Notebook: nanobody designs against a bacterial pyruvate kinase

Target, pyruvate kinase from Bacillaceae (possibly a single domain of it): MRNGVYTIDSIEKGQAKLLWREDESVEELMPIEKLGDAAKEGDLVRIESSETDVKIEFLKEETESIKEKIKAIKEQLLKRNQ
Binder, the starting nanobody (VHH): QVQLQESGGGLVQAGGSLRLSCAASGRTSSIDLYGWFRQAPGKEREFVAAIDSGSSDTNYADSVKGRFTISRDNAKNTVYLQMNSLKPEDTAVYYCAAIIITLRLSVEDYWGQGTQVTVSS

Predicted structure:
């Protein structure tokens, strides 16, 4: 599986569909057991594959920073209409 | 890249209703925020409504609150603006927008071509 950042698009029947953030036509299926119980749709994960292992890192700091940026944008939009 | 296509505009009498649609294609699962904006002749483009892709939280400009409703369908690819109790002041070109926030916190914004809404008195 290609190394990089993926979005968890859906979780169904014990399988997570991961979309490669650079090109979402690249899809991967991963058993939810490999992602862990905390995985949810919309999460960002970094994947590093080797011959013997797959490393999965949840990008929680990046996710929170993106959420804060969205809040800031919405605040600015609402202020302009005042 | 993201492509957005608006539809549903037209001519309506004051007090009437319209529903605008925005069909999104491309990197749609990466979209963080959808919005509707409008621009009347001789005025700057103004914010109308927004919906978060993840939380589905909504925000509205004060001028449309209680009259307009933004929503998404469960397929994630279409956003709607239900416009009720329309006033002549709502006459504008309405634009759909999508925002992606990169991992470097840069803002990528995508816009449709716009759809005309005309409210007659």
């Amino acid at each position: 599986m290609r190394n990089g950042v993926y979005t968890i698009d859906s979780i169904e029947k014990g399988q997570a569909k991961l979309l490669w953030r650079e090109d979402e036509s690249v899809e991967e299926l991963m058993p939810i057991e490999k992602l862990g119980d905390a995985a949810k749709e919309g999460d960002l994960v970094r994947i590093e594959s080797s011959e013997t292992d797959v490393k999965i890192e949840f990008l929680k700091e990046e996710t929170e920073s993106i959420k804060e940026k969205i809040k800031a944008i919405k605040e600015q939009l609402l202020k302009r209409n005042q | 890249q993201v492509q957005l296509q608006e539809s549903g505009g037209g001519l309506v009498q004051a007090g009437g209703s319209l529903r605008l649609s925005c069909a999104a294609s491309g990197r749609t699962s990466s979209i963080d925020l959808y919005g509707w904006f409008r621009q009347a002749p001789g005025k700057e483009r103004e914010f109308v409504a927004a919906i978060d892709s993840g939380s589905s939280d909504t925000n509205y400009a004060d001028s449309v609150k209680g009259r307009f409703t933004i929503s998404r369908d469960n397929a994630k690819n279409t956003v709607y603006l239900q416009m009720n109790s329309l006033k002549p002041e709502d006459t504008a070109v309405y634009y759909c927008a999508a925002i992606i926030i990169t991992l470097r916190l840069s803002v990528e914004d995508y816009w449709g071509q716009g759809t005309q809404v005309t409210v007659s008195s």

Every structure and outcome here is computed by a structure prediction model; none has been tested at the bench. Residues are numbered sequentially along each chain shown, so binder numbers may differ from standard antibody numbering.

The site on the target has two main parts. One is a long helix, where I66, I70, I73 and L77 offer greasy surface and K69 and K74 offer positive charge. The other is a loop, R21 to E24, rich in charged side chains. In the starting design, CDR1 of the binder works mostly on the loop: the backbones of T28, S29 and S30 H-bond to E24, the side chains of S29 and S30 H-bond to E24 as well, and R27 H-bonds to the backbone of R21. CDR3 lies along the helix, with I99 and V107 on I73, I101 on I66 and K69, and L105 on S65 and I66, while L103 reaches V5 and E62. In CDR2, D52 forms a salt bridge with K74. Framework residues F37 and F47 cover L77, and F47 also touches L78. This design is the first baseline.

The first design carries one CDR1 mutation, T28→I. It is predicted to be neutral, and the baseline stays. T28 meets the target's E24 through a backbone H-bond, and I28 keeps that bond. The side chain has no listed contact before or after, which probably explains why exchanging a small polar group for a greasy one changes so little.

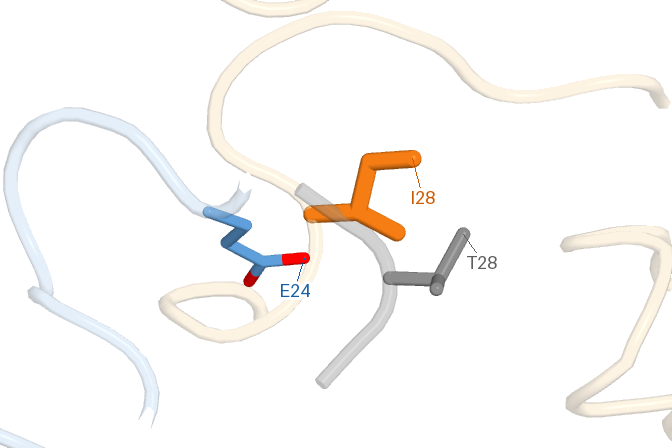
T28→I in CDR1, with the old side chain in gray, the new one in orange and the target's E24 in blue. Each close-up shows one of several predicted models, with close polar atoms joined by dashes; the text goes by what most predictions agree on, which may be fewer bonds.

The next design pairs D52→S in CDR2 with V107→I in CDR3. It is predicted to bind worse, so neither mutation is kept. In the baseline D52 forms a salt bridge with the target's K74, and V107 packs against I73. The model finds no reliable pose for the variant, so its new contacts cannot be read. Serine has no charge to offer K74, which may be part of the loss, but the two mutations are not separated.

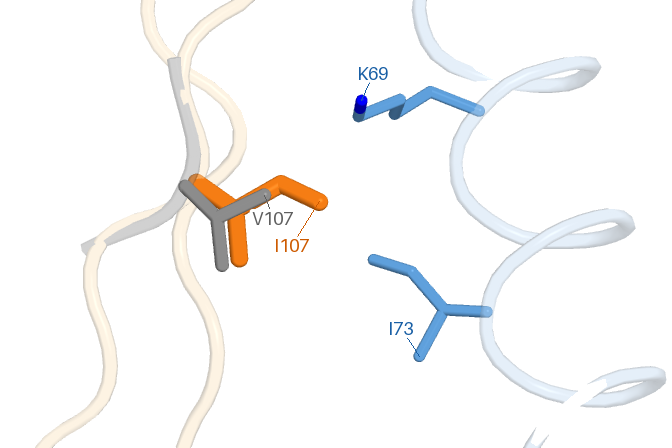
V107→I laid onto the earlier design's pose, with target residues K69 and I73.

Three mutations come together in this design: S30→Y and L33→R in CDR1, and L105→S in CDR3. Predicted binding is greatly reduced, and the baseline is unchanged. Before the change, S30 H-bonds to E24, L33 lies against K74, and L105 covers S65 and I66. No dependable arrangement emerges afterward. R33 would bring a positive charge toward the positive K74, a plausible source of trouble, though the design cannot show which mutation does the harm.

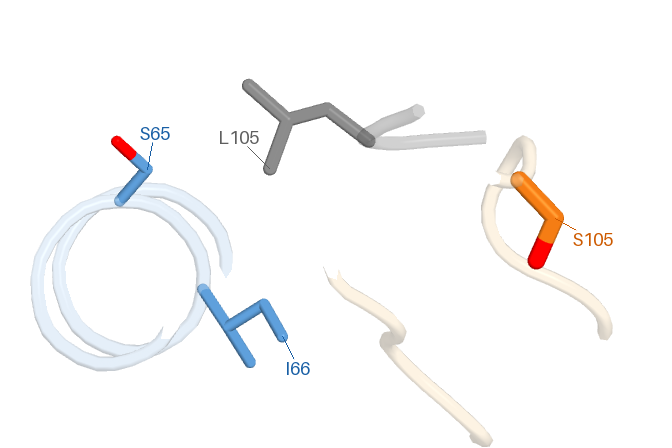
L105→S laid onto the earlier design's pose, with target residues S65 and I66.

Here R27→D and S29→L in CDR1 are joined by D52→W in CDR2. The design is predicted to be strongly deleterious and is set aside. R27 had an H-bond to the backbone of R21 while sitting near that residue's like charge; S29 had H-bonds to E24; D52 had its salt bridge with K74. The model is unsure where the variant sits. Tryptophan is large and uncharged, so it cannot replace the aspartate's pairing with K74, but the shares of blame remain unknown.

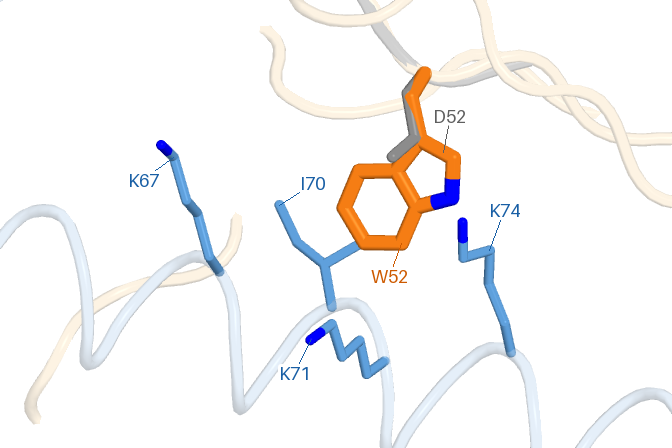
D52→W laid onto the earlier design's pose, with target residues K67, I70, K71 and K74.

The next pair is N59→I in CDR2 plus I101→W in CDR3. This design scores far below the baseline, which stands. N59 only grazes K74 and L78, whereas I101 is well engaged: its side chain packs on I66 and K69, and its backbone H-bonds to R21. With no trustworthy pose for the variant, the result has to be read from what was there before. Tryptophan is much bulkier than isoleucine and may not fit the same space, an inference that the accompanying N59→I leaves untested.

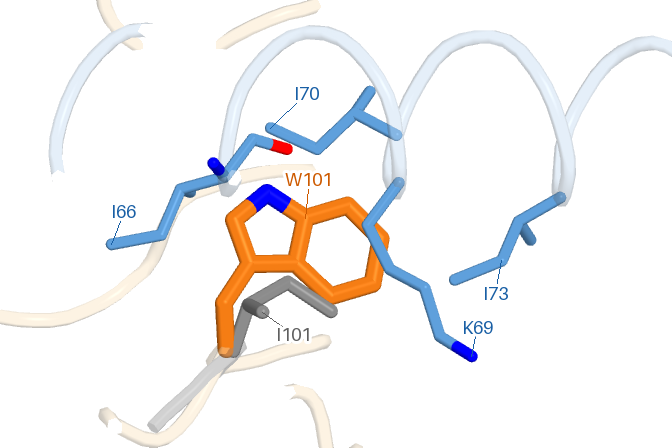
I101→W laid onto the earlier design's pose, with target residues I66, K69, I70 and I73.

This design combines S29→Y in CDR1 with L103→R and L105→I in CDR3. It is predicted to bind worse and is not carried forward. S29 had been H-bonded to E24, L103 had packed on V5 and E62, and L105 had packed on S65 and I66. The variant's position is left unresolved. R103 would put a charged side chain where a greasy one met V5, which may be costly, while L105→I is a mild change of shape. No single mutation can be held responsible.

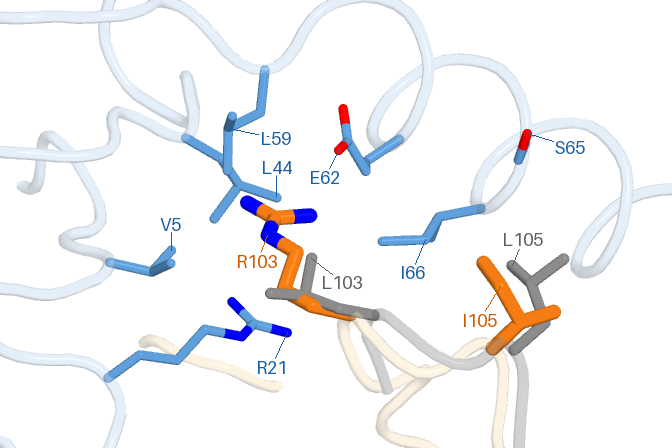
L103→R and L105→I laid onto the earlier design's pose, with target residues V5, R21, L44, L59, E62, S65 and I66.

S29→F is now tried alone in CDR1. Predicted binding is unchanged, and the baseline remains. S29 gives up its H-bonds to E24, and F29 packs on E22 instead. Around it, S30 loses its backbone H-bond to E24 but packs on R21 and forms a backbone-backbone H-bond with it, while D32 gains a salt bridge with R21. The lost and gained contacts may roughly cancel.

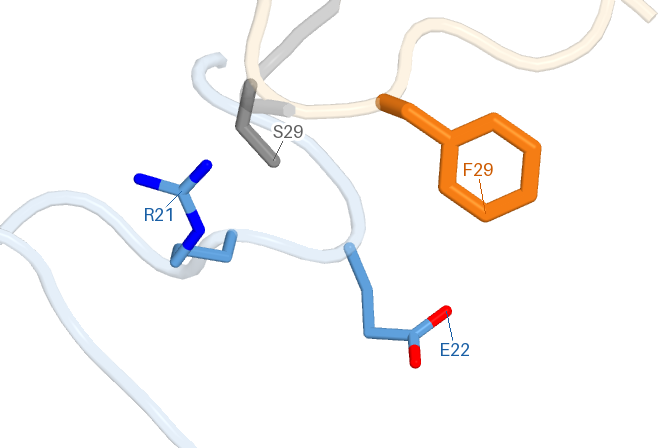
S29→F, with the old binder laid onto the new pose and target residues R21 and E22.

The CDR3 mutation L105→G is tested by itself. It is predicted to weaken binding, and L105 is retained. The leucine packs on S65 and I66 of the target helix; glycine has no side chain with which to do so. That missing greasy contact is the likely reason, although the variant's pose is too uncertain to show what takes its place.

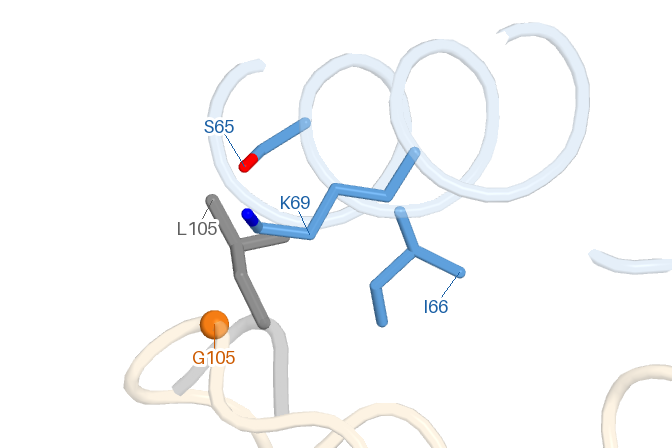
L105→G in CDR3, with target residues S65, I66 and K69.

S30→D in CDR1 and I101→M in CDR3 are changed together. The design is predicted to be deleterious, and the baseline holds. S30 uses both its backbone and its side chain to H-bond to E24; I101 packs on I66 and K69 and H-bonds to R21 through its backbone. No new contacts can be assigned with confidence. D30 would bring a negative charge close to the negative E24, a likely strain. Methionine stays greasy, but its own effect is not isolated.

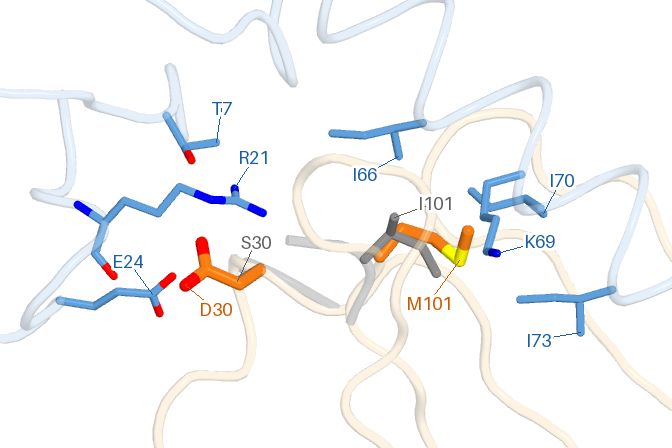
S30→D and I101→M laid onto the earlier design's pose, with target residues T7, R21, E24, I66, K69, I70 and I73.

The following design has D32→H in CDR1 with I99→R and V107→A in CDR3. Predicted binding is much reduced, so all three are dropped. D32 had rested against I70, and both I99 and V107 against I73. The model offers no clear pose for the new combination. Arginine at 99 would set a charge against the greasy I73, probably a poor match, and alanine at 107 has less surface to offer. Their separate costs are unknown.

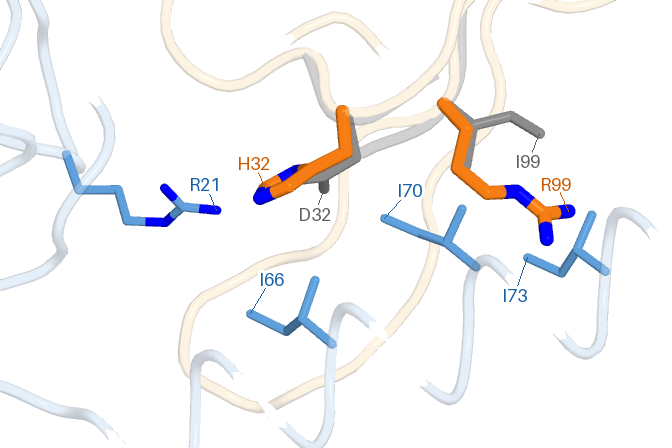
D32→H and I99→R laid onto the earlier design's pose, with target residues R21, I66, I70 and I73.

R27→H is a single mutation in CDR1. It scores below the baseline and is not kept. R27 H-bonds to the backbone of the target's R21, yet its positive charge also lies close to that of R21. Histidine is shorter and usually carries less positive charge. Because the variant lacks a settled pose, the contacts do not say why the exchange is unfavorable.

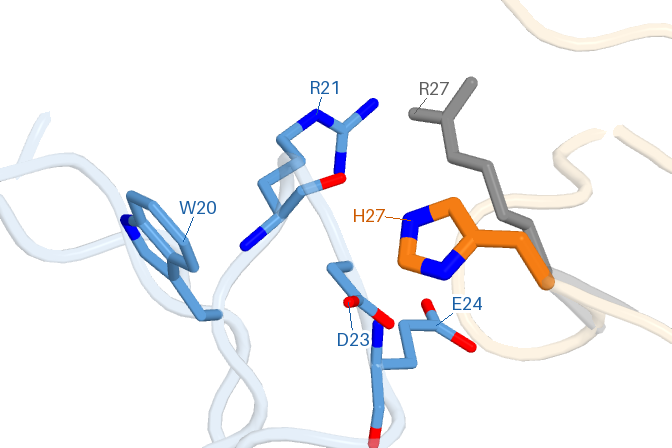
R27→H laid onto the earlier design's pose, with target residues W20, R21, D23 and E24.

Another triple design carries S30→G and D32→M in CDR1, plus N59→Q in CDR2. It is predicted to be strongly deleterious, leaving the baseline as it was. S30 had H-bonds to E24, D32 packed on I70, and N59 was only at the edge of K74 and L78. The resulting contacts cannot be resolved. Glycine has nothing to replace the serine's hydroxyl group, which may contribute, but the design does not separate the three effects.

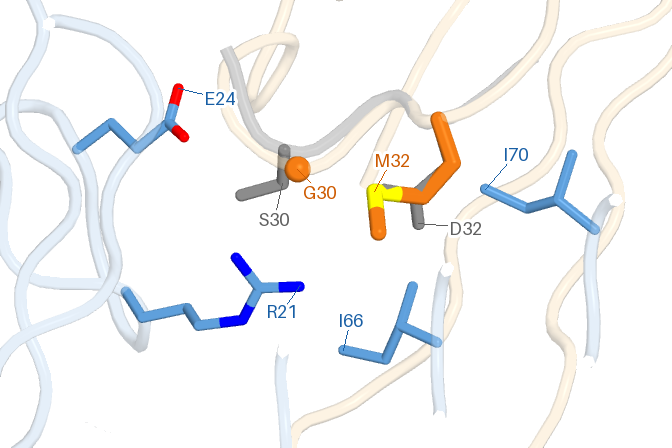
S30→G and D32→M laid onto the earlier design's pose, with target residues R21, E24, I66 and I70.

S30→Y in CDR1 is now combined with L105→G in CDR3. Predicted binding is improved, and this design becomes the baseline. Y30 packs on T7, L19 and R21, H-bonds to D9, and forms a backbone-backbone H-bond with R21. G105 loses the leucine's packing but H-bonds to K69 through its backbone. The whole pose shifts: D32 gains a salt bridge with R21 and N59 packs on K74, while S29 loses its H-bonds to E24. Since L105→G alone was unfavorable, the large aromatic Y30 probably supplies much of the gain, though S30→Y has not been tried alone.

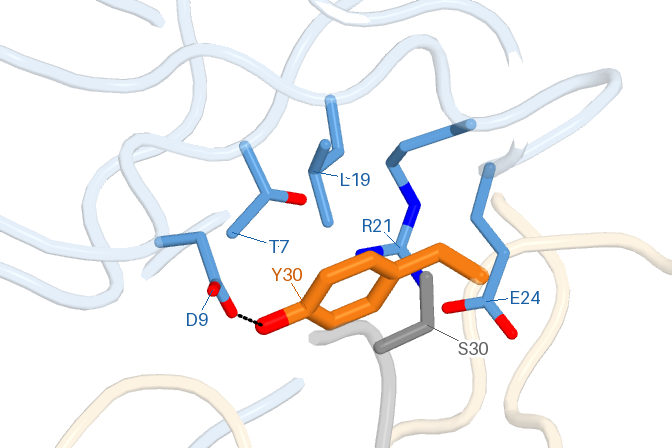
S30→Y in CDR1, with target residues T7, D9, L19, R21 and E24.

On this new baseline, T28→I and S29→F are introduced together in CDR1. The design is predicted to be neutral, and neither mutation is adopted. T28 had a backbone-backbone H-bond with E24; I28 has such bonds with D23 and E24, and also packs on D23. S29 had been only loosely near the loop, while F29 packs on E22. The added greasy surface meets mostly charged residues, which may be why the extra contact brings no predicted gain.

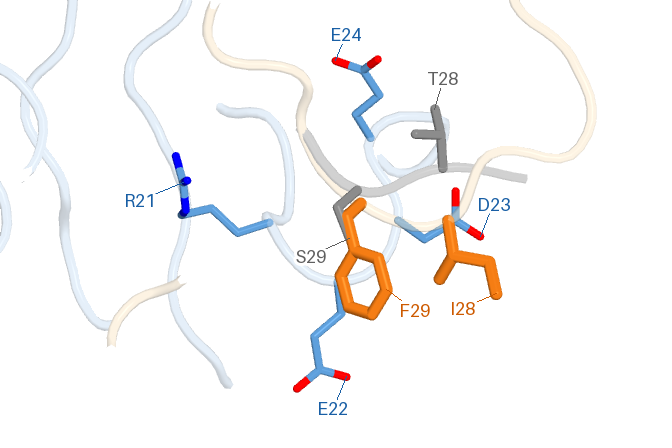
T28→I and S29→F, with target residues R21, E22, D23 and E24.

Three loops change in the next design: R27→E in CDR1, S55→R in CDR2 and V107→T in CDR3. It is predicted to bind better and becomes the baseline. The contacts do not plainly explain this. R27 had packed on D23 and formed a salt bridge with it, whereas E27 sits near D23 with the same charge. R55 has no lasting contact with the target. T107 packs on K69 instead of I73. Elsewhere, L33 now packs on I73 and the backbone of D57 H-bonds to K74. The gain belongs to the combination.

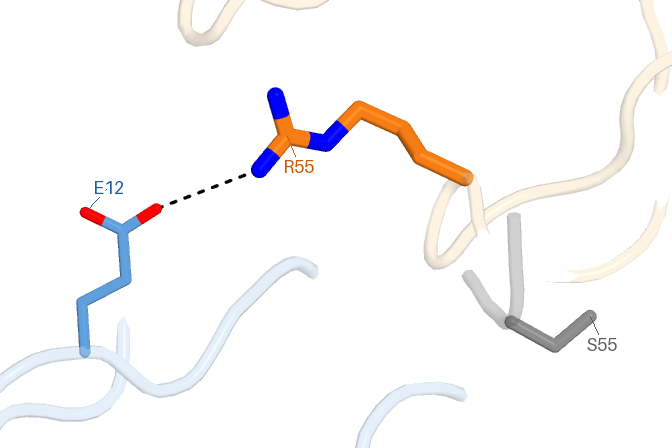
S55→R, with the old binder laid onto the new pose and target residue E12.

A single CDR1 mutation follows, Y34→W. It is predicted to strengthen binding by a large margin, and W34 enters the baseline. The residue itself stays at the fringe of E24 in both versions. The changes lie nearby: Y30 and I31 now pack on E24, and the side chain of R72 H-bonds to the backbone of D9. The larger aromatic side chain may help hold CDR1 in a favorable shape, an indirect effect that the contacts suggest but do not prove.

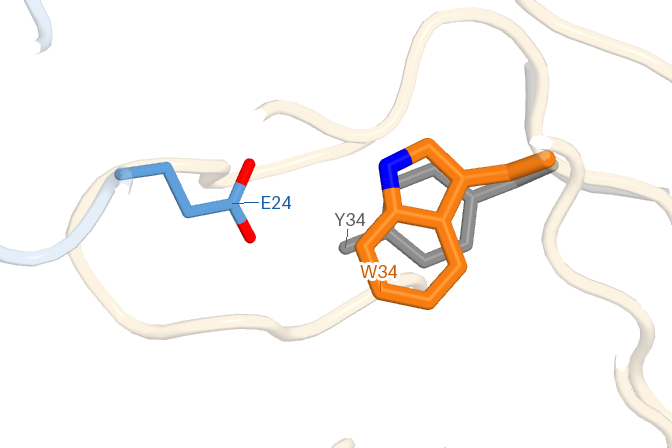
Y34→W in CDR1, with target residue E24.

Y30→S returns CDR1 position 30 to its original residue. The design is predicted to be strongly deleterious, and Y30 stays. The tyrosine had packed on T7, D9, L19, R21 and E24 and H-bonded to D9. S30 keeps the backbone-backbone H-bond with R21 but packs only on R21 and E24. I31's packing on E24, R72's H-bond to the backbone of D9 and N74's H-bond to E24 also disappear. The small serine probably cannot fill the tyrosine's place.

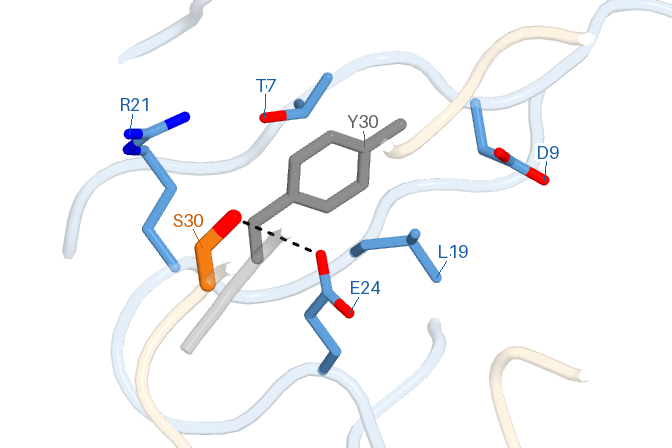
Y30→S in CDR1, with target residues T7, D9, L19, R21 and E24.

R55→T is tested alone in CDR2. Predicted binding is again greatly reduced, and R55 is retained. R55 had lain loosely near D9, S10 and E41; T55 is near only E41. Y30 and I31 also lose packing on E24, and I31 loses its backbone H-bond there. Removing a positive charge from the neighborhood of the acidic D9 and E41 is a reasonable explanation, though the direct contacts were slight.

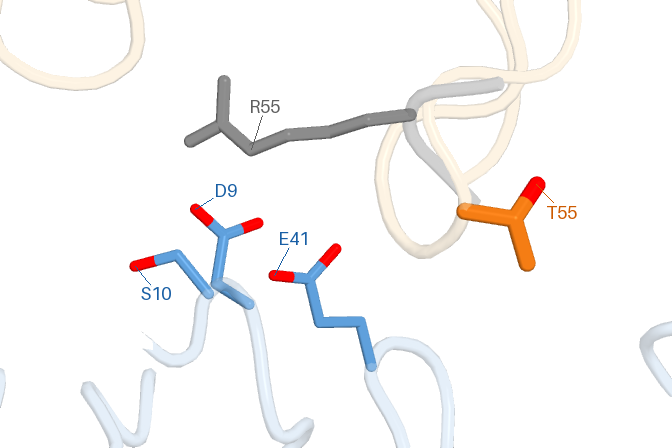
R55→T in CDR2, with target residues D9, S10 and E41.

I101→K places a charged residue in the middle of CDR3. This design scores far below the baseline, and I101 is kept. The isoleucine packs on I66, K69 and I70, and its backbone H-bonds to R21. The model gives no firm pose for the lysine version. A positive side chain is probably unwelcome beside the positive K69 and the greasy isoleucines.

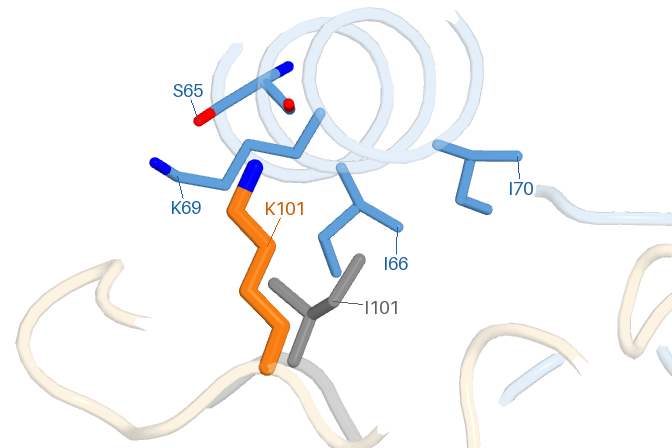
I101→K laid onto the earlier design's pose, with target residues S65, I66, K69 and I70.

The best design overall is therefore the baseline that gained Y34→W. Relative to the start it carries R27→E, S30→Y, Y34→W, S55→R, L105→G and V107→T, and its predicted binding is far better.

Best design: QVQLQESGGGLVQAGGSLRLSCAASGETSYIDLWGWFRQAPGKEREFVAAIDSGRSDTNYADSVKGRFTISRDNAKNTVYLQMNSLKPEDTAVYYCAAIIITLRGSTEDYWGQGTQVTVSS

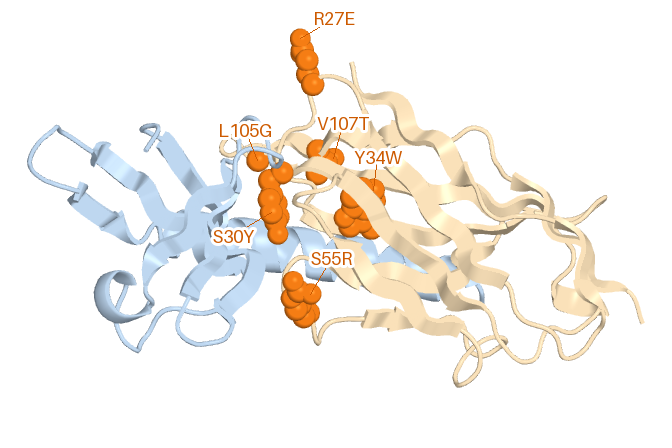
The whole final complex, with the target in pale blue, the binder in pale orange, and the side chains that differ from the start as orange spheres.

Taken together, the predictions favor a binder that serves both parts of this site. Toward the strands and the charged loop, position 30 wants a large aromatic side chain that can also H-bond: Y30 reaches T7, D9, L19, R21 and E24, and returning it to serine is costly. Tryptophan is favored over tyrosine at 34, apparently through its effect on neighboring residues. Arginine is favored over threonine at 55, near acidic D9 and E41. Positions 28 and 29 are more forgiving, since T28→I and S29→F are neutral both alone and together.

Along the helix, position 101 wants isoleucine. Lysine fails there by itself, and tryptophan and methionine appear only in unfavorable combinations. I99, L103 and L33 also supply greasy contacts, and the designs that put arginine at these positions all fare worse, though always alongside other mutations. D52 pairs with K74, and both designs that remove its charge do worse, again in company. F37 and F47 cover L77 and were never varied.

Some lessons depend on context. L105→G is unfavorable alone but acceptable beside Y30. R27→E and V107→T belong to an improved combination, so their own value is unknown. The main things to avoid are positive charge against K69 or K74, negative charge crowding E24, and the loss of the aromatic side chain at 30.